Designing a minibinder against an SH3 domain-containing protein from Rhodobacterales

Target sequence: MQYEVTENWTATAADPIKVRAGDPVELDGRSDERDGHRWLWARSRTGGEGWVPEALPMPAPEGYVATVDYTARELSCKAGEVVRAVSEGHGWAWCENADGASGWVPLDHLRMQRAGYRAH

Starting binder sequence: GRRRRRRRRRRREAEELLEIIKDLLEIAEENELSEEELREIFSIMNDIYQIILRIMGEEEIKEPQEGYYAIVKKLLRLIEEEREEEERRRRER

The two are predicted to dock like this:
């Protein structure tokens, strides 16, 4: 799906969490709810932090582990850019830009390339 | 009654899915899989387990959860062992 960026987005984290399934994750008890989805604040073994879907961590003998591969990395982008969404969920799209960089962008900063094709 | 019969069917379906998870663990134990492949198997197991959770409901999940925990413990050990072996091989090169 092609999108035009409608408002600048600057990645909000310097060291976003990145984990593979089975990696330990540390939860500090913070939670947030957005658009019907609950998020937990998590930290990886290497120190990266970020919001993860509530289903991502599972209990394990030494605390919690990630159940899937996941990263909270965001893609900085400027209004007017065109990005390709690879997947979407919970108010964000995983996008790739022309330079080959990728990351999450809020859906409310994106409009389908052919805006008249899909009206909100 | 009908409610009891439906509950028995859901339990059987969940047990069948758990057997698939056990088969995946057996594959992981009997083959020389890479760390990446083991992590992929774990991700698949978790996807299947989410289906079990949807089928069983909160009150009926205790027994399947205990079985799944035992499997997870074994698979996590295999992942760590392969990670350590891959690190050892890198140091020796």
């Amino acid at each position: 799906m092609q999108y035009e960026v409608t408002e600048n987005w600057t990645a909000t984290a310097a060291d976003p969490i990145k984990v593979r399934a089975g990696d330990p994750v540390e939860l500090d008890g913070r939670s947030d709810e957005r658009d019907g989805h609950r998020w937990l604040w998590a930290r990886s073994r290497t120190g990266g932090e970020g919001w993860v879907p509530e289903a991502l961590p599972m209990p394990a003998p030494e605390g919690y582990v990630a159940t899937v591969d996941y990263t909270a990395r965001e893609l900085s982008c400027k209004a007017g850019e065109v990005v390709r969404a690879v997947s979407e969920g919970h108010g964000w799209a995983w996008c790739e830009n022309a330079d080959g960089a990728s990351g999450w962008v809020p859906l409310d900063h994106l409009r389908m390339q052919r805006a008249g094709y899909r009206a909100h | 009654g009908r409610r009891r019969r439906r509950r028995r069917r859901r339990r059987r379906e969940a047990e069948e899915l758990l057997e698939i998870i056990k088969d995946l663990l057996e594959i992981a134990e009997e083959n020389e899989l890479s760390e990446e492949e083991l992590r992929e198997i774990f991700s698949i197991m978790n996807d299947i387990y989410q289906i079990i959770l949807r089928i069983m409901g909160e009150e009926e999940i205790k027994e399947p959860q205990e079985g799944y925990y035992a499997i997870v413990k074994k698979l996590l050990r295999l992942i760590e062992e392969e990670r350590e072996e891959e690190e050892r091989r890198r140091r020796e090169r």

Every structure and binding outcome described here came from computational prediction, and none was measured in an experiment.

Step 1. The first change was Glu35Arg, in the binder's second helix, where the glutamate formed a salt bridge with the target's Arg20. The variant was predicted to bind worse than the starting design, and it could not be placed on the target with confidence. Reversing the charge probably turned an attraction to Arg20 into a repulsion. The starting design remained the current lead.

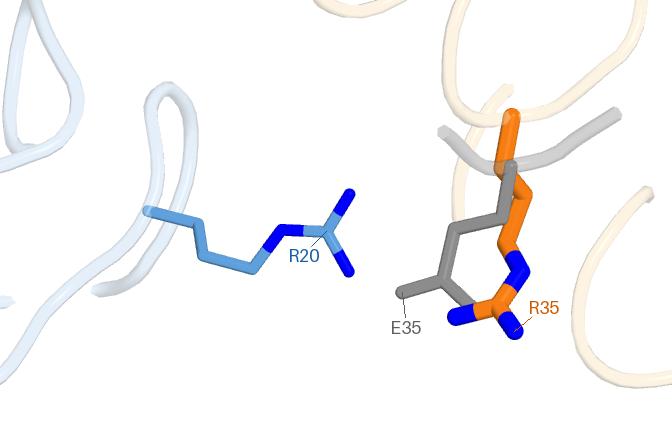
Glu35Arg beside the target's Arg20, with the old side chain in gray, the new one in orange and the target in blue, as in all the close-ups. The close-ups each come from a single predicted structure, whose polar contacts are dashed; a bond that most other predictions lack is treated as absent in the text.

Step 2. Asn46Pro and Tyr69Glu were made together. Asn46, in helix 2, lay against the target's Thr67 and hydrogen-bonded to its backbone, while Tyr69, in helix 3, rested on the target's Met58 and Pro59. The calculation disfavored the pair and gave no reliable binding geometry. Proline tends to disrupt a helix, and glutamate is a poor partner for a nonpolar surface, so either could have been responsible. Neither was kept.

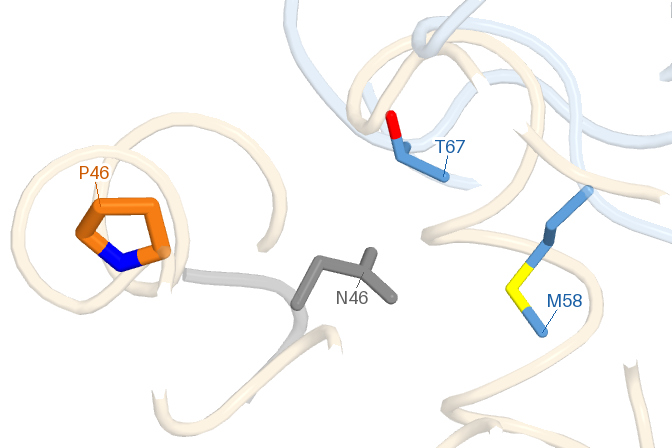
Asn46Pro near the target's Met58 and Thr67, with the variant laid onto the earlier design's pose.

Step 3. Arg39Glu reversed another charge in helix 2. The arginine made a salt bridge with the target's Asp23, hydrogen-bonded to the backbone of its Ala21, and lay along its Arg20 despite their like charges. The modelled interaction got weaker, and the binder's position became uncertain. Glutamate might have suited Arg20, but it would repel Asp23 and could not donate the hydrogen bond, which likely mattered more. Arg39 stayed.

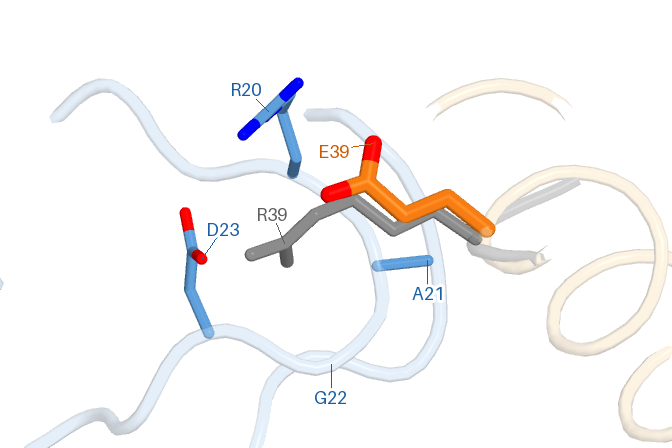
Arg39Glu with the target's Arg20, Ala21, Gly22 and Asp23, the variant superimposed on the earlier design's pose.

Step 4. Phe42Met replaced a helix 2 ring that covered the target's Ala21, Gly22, Met58 and Val65. This variant was a poorer predicted binder and was set aside. No dependable pose emerged, so the methionine's contacts could not be read. It is nonpolar too, but its flexible chain may have settled less well on this patch.

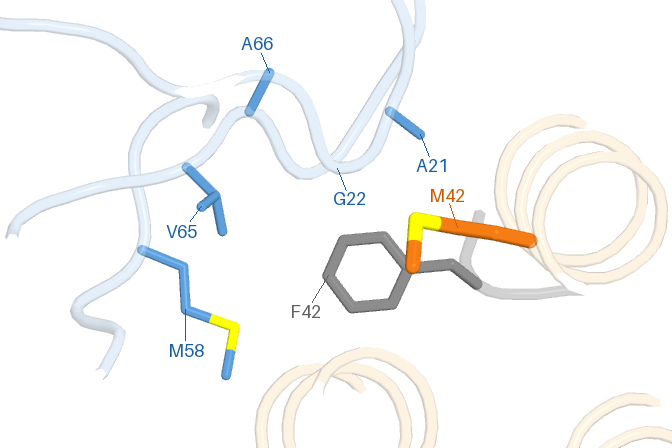
Phe42Met among the target's Ala21, Gly22, Met58, Val65 and Ala66.

Step 5. Glu36Asp shortened an acidic side chain in helix 2 that had no consistent contact with the target. The change was computed to be favorable, and the variant became the current lead. Asp36 formed a salt bridge with the target's Arg20, the residue already paired with the binder's Glu35. Since the charge was the same, the gain probably came from the shorter, less mobile side chain holding its carboxylate in a more useful place.

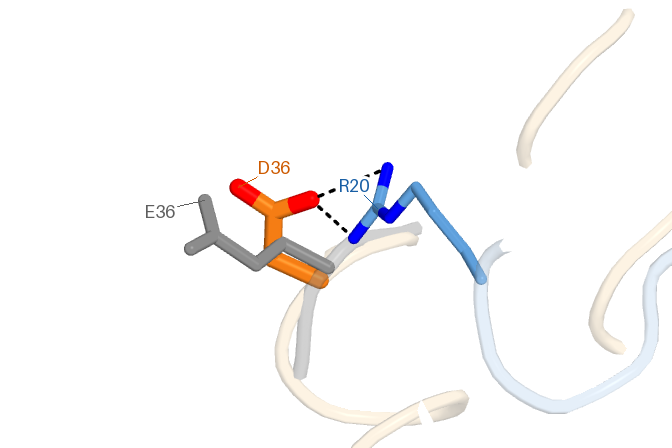
Glu36Asp and the target's Arg20.

Step 6. Asn46Gly removed the side chain that had leaned on the target's Thr67 and hydrogen-bonded to its backbone. The design was predicted to bind far better, and it took over as the current lead, carrying Asp36 and Gly46. The glycine only grazed the target's Met58 and Thr67, but the interface around it rearranged. The binder's Ser43 picked up a hydrogen bond to the Thr67 backbone, and its Tyr49 came onto the target's Met58 and Pro59. In helix 3, Val72 left the target's Met58 and Leu76 left its Val65. Glycine usually costs a helix some stability, but here the missing side chain seems to have let helix 2 seat more snugly, with its neighbors making the contacts.

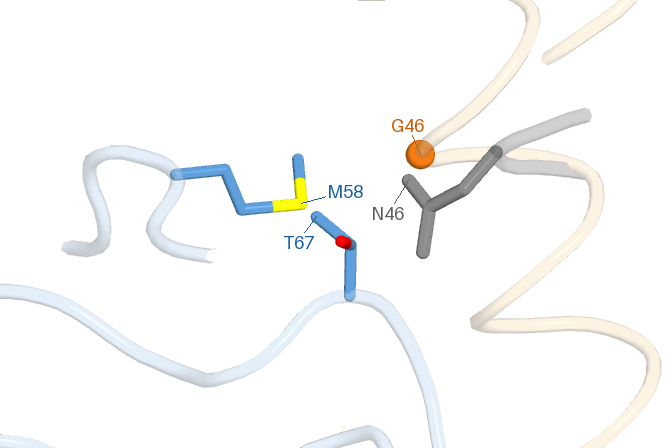
Asn46Gly facing the target's Met58 and Thr67.

Step 7. Phe42Val was combined with Tyr69Lys. In the current lead, Phe42 still covered the target's Ala21, Gly22, Met58 and Val65, and Tyr69 lay along its Pro59, Ala60 and Pro61. The combination was predicted to bind worse and was dropped. Val42 reached only Ala21 and Gly22, while Lys69 kept Pro59 and Ala60 but lost Pro61. The binder's Tyr68 also let go of Pro59, and its Tyr49 of Met58. New contacts from binder Arg39 to Ala21, Gln65 to Pro59 and Val72 to Met58 apparently did not compensate. Both changes removed an aromatic ring, and this step alone could not apportion the cost.

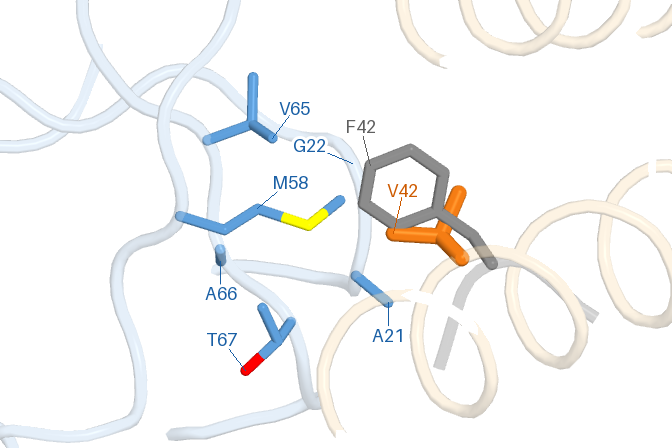
Phe42Val with the target's Ala21, Gly22, Met58, Val65, Ala66 and Thr67.

Step 8. Met45Phe put a ring at a helix 2 position where the binder's methionine touched the target's Met58. The calculation strongly disfavored it and found no convincing arrangement of the complex. A methionine can bend around its neighbor, whereas the wider, rigid phenylalanine may have pushed the helix away from the target. Met45 was retained.

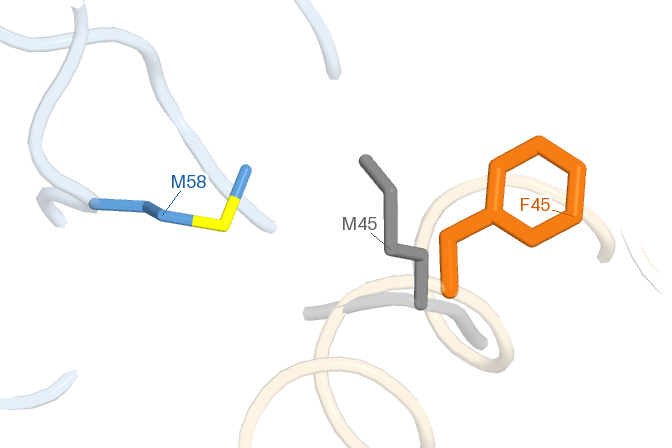
The binder's Met45Phe change next to the target's Met58.

Step 9. Glu35Phe and Asp36Glu altered both of the acids that formed salt bridges with the target's Arg20. The result was a much poorer predicted binder with no well-defined pose, and the current lead was unchanged. Phenylalanine removed one charge, and glutamate at position 36 restored a residue that had not engaged the target earlier. Arg20 may therefore have been left without an acidic partner, although the two effects were not separated.

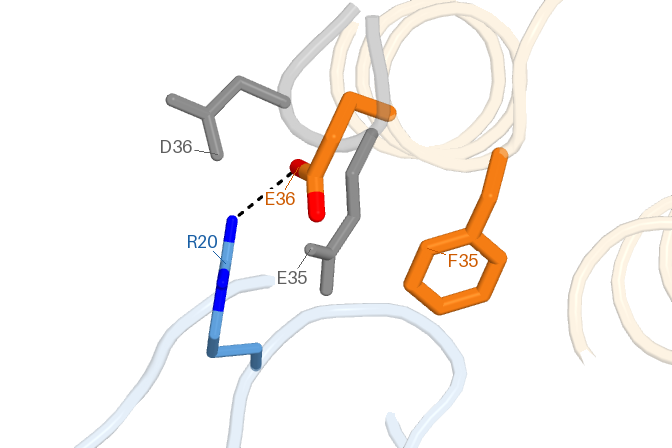
Glu35Phe and Asp36Glu around the target's Arg20.

Step 10. Ser43Thr added a methyl group to the helix 2 serine that hydrogen-bonded to the backbone of the target's Thr67. The modelled interaction became much weaker, so the serine stayed. Thr43 merely brushed the target's Ala21, Thr67 and Val68, without making the hydrogen bond. Farther away, the binder's Tyr49 lost its packing on the target's Met58, and Tyr68 its packing on Pro59. In this setting, with Phe42 next door, the branched side chain may have been unable to aim its hydroxyl at the backbone.

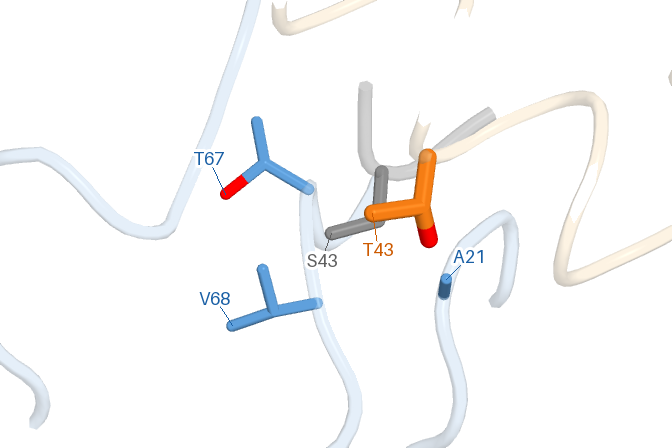
Ser43Thr near the target's Ala21, Thr67 and Val68.

Step 11. Tyr69Phe took the hydroxyl off the helix 3 ring that lay on the target's Pro59, Ala60 and Pro61. The change was computed to be highly unfavorable and was not carried forward. Phe69 touched the same residues, so its own contacts did not explain the result. The losses appeared elsewhere: the binder's Tyr49 came off the target's Met58 and Pro59, and its Tyr68 lost a hydrogen bond to the Pro59 backbone. The hydroxyl may have helped hold this group of tyrosines in place, but that is conjecture.

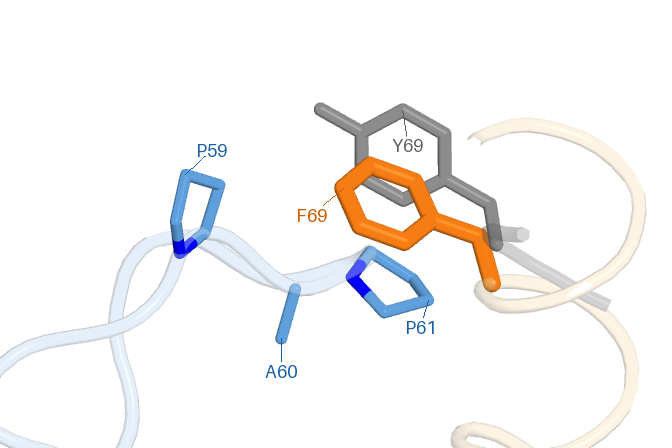
Tyr69Phe against the target's Pro59, Ala60 and Pro61.

Step 12. Tyr69Phe was next paired with Val72Thr. Tyr69 contacted the target's Pro59, Ala60 and Pro61, and Val72, a helical turn later, shared Ala60 and Pro61. This design was predicted to bind far worse than the current lead and was discarded, its placement on the target unresolved. Threonine would bring a hydroxyl to a nonpolar contact, but Tyr69Phe had been costly by itself, so little could be concluded about position 72.

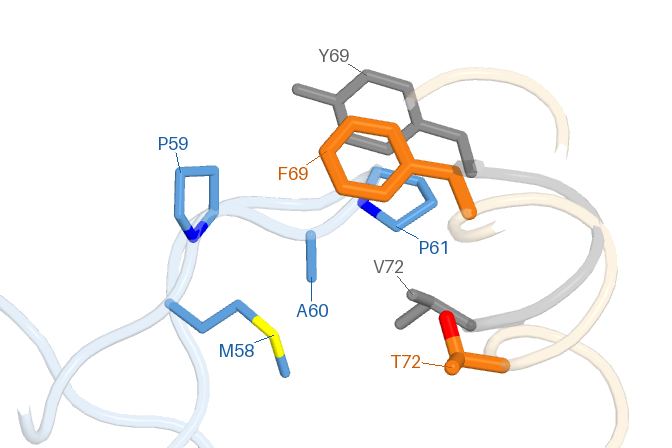
Tyr69Phe and Val72Thr with the target's Met58, Pro59, Ala60 and Pro61.

Step 13. Tyr69Lys was tried alone, again replacing the ring over the target's Pro59, Ala60 and Pro61. It was heavily disfavored by the calculation, which produced no trustworthy complex, and Tyr69 remained. Prolines pack well against a flat aromatic face, which lysine lacks, though the phenylalanine result showed that a ring alone was not enough. The predicted loss was greater than in step 7, suggesting that Val42 had cushioned the effect of the lysine there.

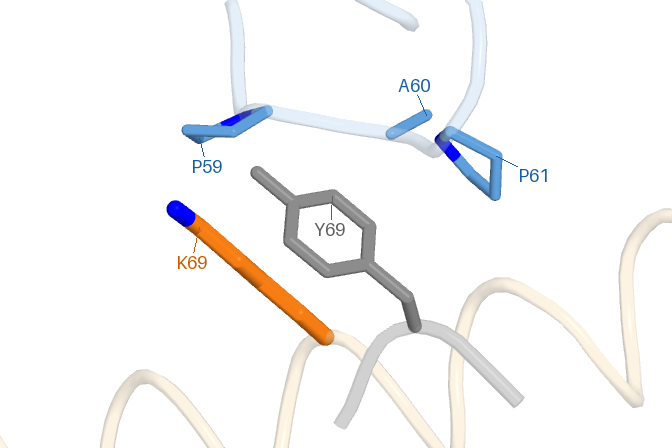
Tyr69Lys beside the target's Pro59, Ala60 and Pro61.

Step 14. Tyr49Gln and Gln50Asn changed adjacent residues in helix 2. Tyr49 sat on the target's Met58 and Pro59, and Gln50 touched its Ala55 and hydrogen-bonded to that residue's backbone. Together they gave a far poorer predicted binder, and neither was adopted. Neither new side chain kept a lasting contact with the target. The binder's Ser43 traded its side-chain hydrogen bond to the target's Thr67 for one between the backbones, and its Pro64 met the target's Pro59. Glutamine probably lacked the tyrosine's broad surface and asparagine the reach to Ala55, but their shares of the loss are unknown.

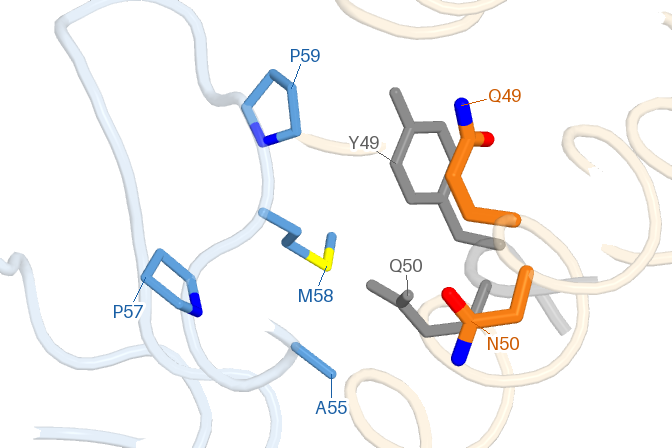
Tyr49Gln and Gln50Asn with the target's Ala55, Pro57, Met58 and Pro59.

Step 15. Phe42Val and Ser43Thr were introduced side by side. Phe42 spanned the target's Ala21, Gly22, Met58 and Val65, and Ser43 hydrogen-bonded to the backbone of its Thr67. The pair was favored by the calculation, and this design became the current lead. Val42 touched only Ala21 and Gly22, and this time Thr43 made the hydrogen bond to Thr67. The binder's Arg39 gained packing on Ala21 and its Leu76 returned to Val65, while its Tyr68 left Met58. Since Ser43Thr alone had been strongly unfavorable in the calculation, its effect depended on its neighbor. Plausibly the smaller valine allowed the helix to shift enough to accommodate threonine. Val42 was never tried alone, so the gain belongs to the pair.

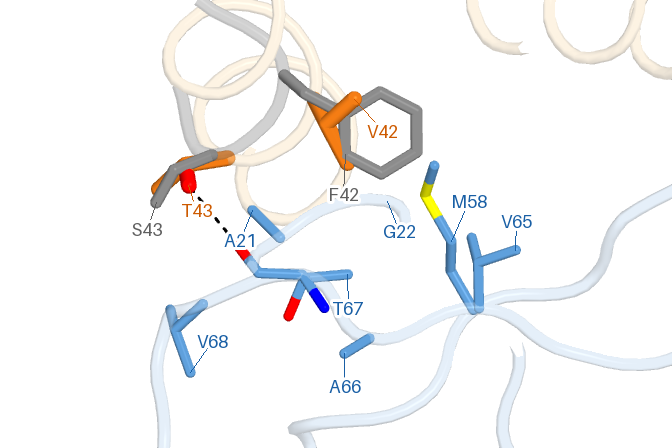
Phe42Val and Ser43Thr with the target's Ala21, Gly22, Met58, Val65, Ala66, Thr67 and Val68.

Step 16. Thr43Ser and Gly46Ala removed a methyl group at one position and added one a turn away. Thr43 hydrogen-bonded to the backbone of the target's Thr67, while Gly46 lay only lightly against its Met58 and Thr67. The modelled interaction weakened sharply, and both changes were rejected. Ser43 kept the hydrogen bond and Ala46 packed against Thr67, but the binder's Met45 lost the target's Met58, Tyr49 lost Pro59, and Tyr68 lost its hydrogen bond to the Pro59 backbone. Even a methyl group at position 46 may have propped the helix away, consistent with step 6, although the return to serine could also have contributed.

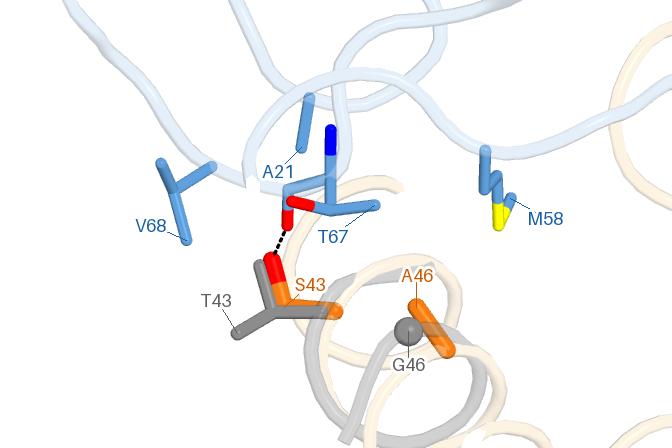
Thr43Ser and Gly46Ala near the target's Ala21, Met58, Thr67 and Val68.

Step 17. Leu76Tyr enlarged the helix 3 residue that rested on the target's Gly22 and Val65. The variant was predicted to bind much worse, and the leucine was kept. Tyr76 lay against the target's Pro24 instead, which suggests that the ring did not fit the leucine's site and swung aside.

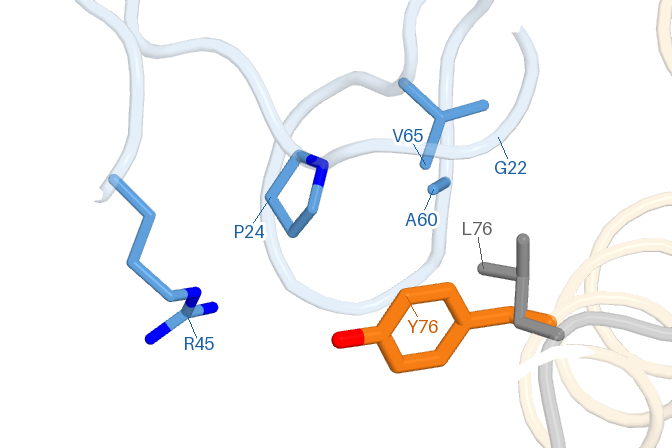
Leu76Tyr with the target's Gly22, Pro24, Arg45, Ala60 and Val65.

The best design overall was the one from step 15, carrying Glu36Asp, Phe42Val, Ser43Thr and Asn46Gly. It was predicted to bind far better than the starting design, and its interface was modelled with confidence.

Final binder sequence: GRRRRRRRRRRREAEELLEIIKDLLEIAEENELSEDELREIVTIMGDIYQIILRIMGEEEIKEPQEGYYAIVKKLLRLIEEEREEEERRRRER

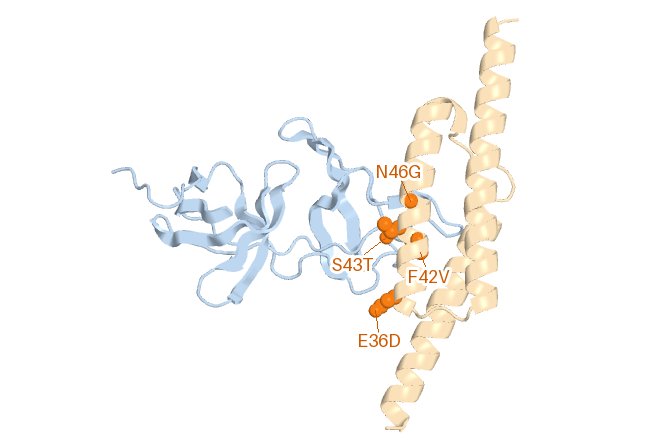
The whole final complex, with the target in pale blue, the binder in pale orange and the side chains that differ from the start as orange spheres.

On this target, the predictions favor a binder that meets the loop from Arg20 to Asp23 with matching charges. That means acids at binder positions 35 and 36 for the target's Arg20, with aspartate preferred to glutamate at 36, and arginine at 39 for the target's Asp23 and Ala21 backbone. Charge reversal at 35 or 39 was disfavored.

Near the target's Met58 and Thr67, they favor a close fit of helix 2: glycine at binder position 46, methionine rather than phenylalanine at 45, and a hydroxyl at 43 for the Thr67 backbone. Binder positions 42 and 43 are best chosen together. Valine with threonine did best, whereas threonine beside phenylalanine fared badly, and methionine at 42 was disfavored in the starting design.

The target's Pro59, Ala60 and Pro61 appear to want aromatic and nonpolar cover, supplied by the binder's Tyr49, Tyr68, Tyr69 and Val72, with Gln50 reaching the target's Ala55 nearby. The evidence is firmest for tyrosine at 69, where both phenylalanine and lysine were predicted to bind far worse. Positions 49, 50 and 72 were changed only in combination, and 68 not at all. Over the target's Gly22 and Val65, the predictions favor leucine at binder position 76, where, as at 45, a bulky ring is best avoided.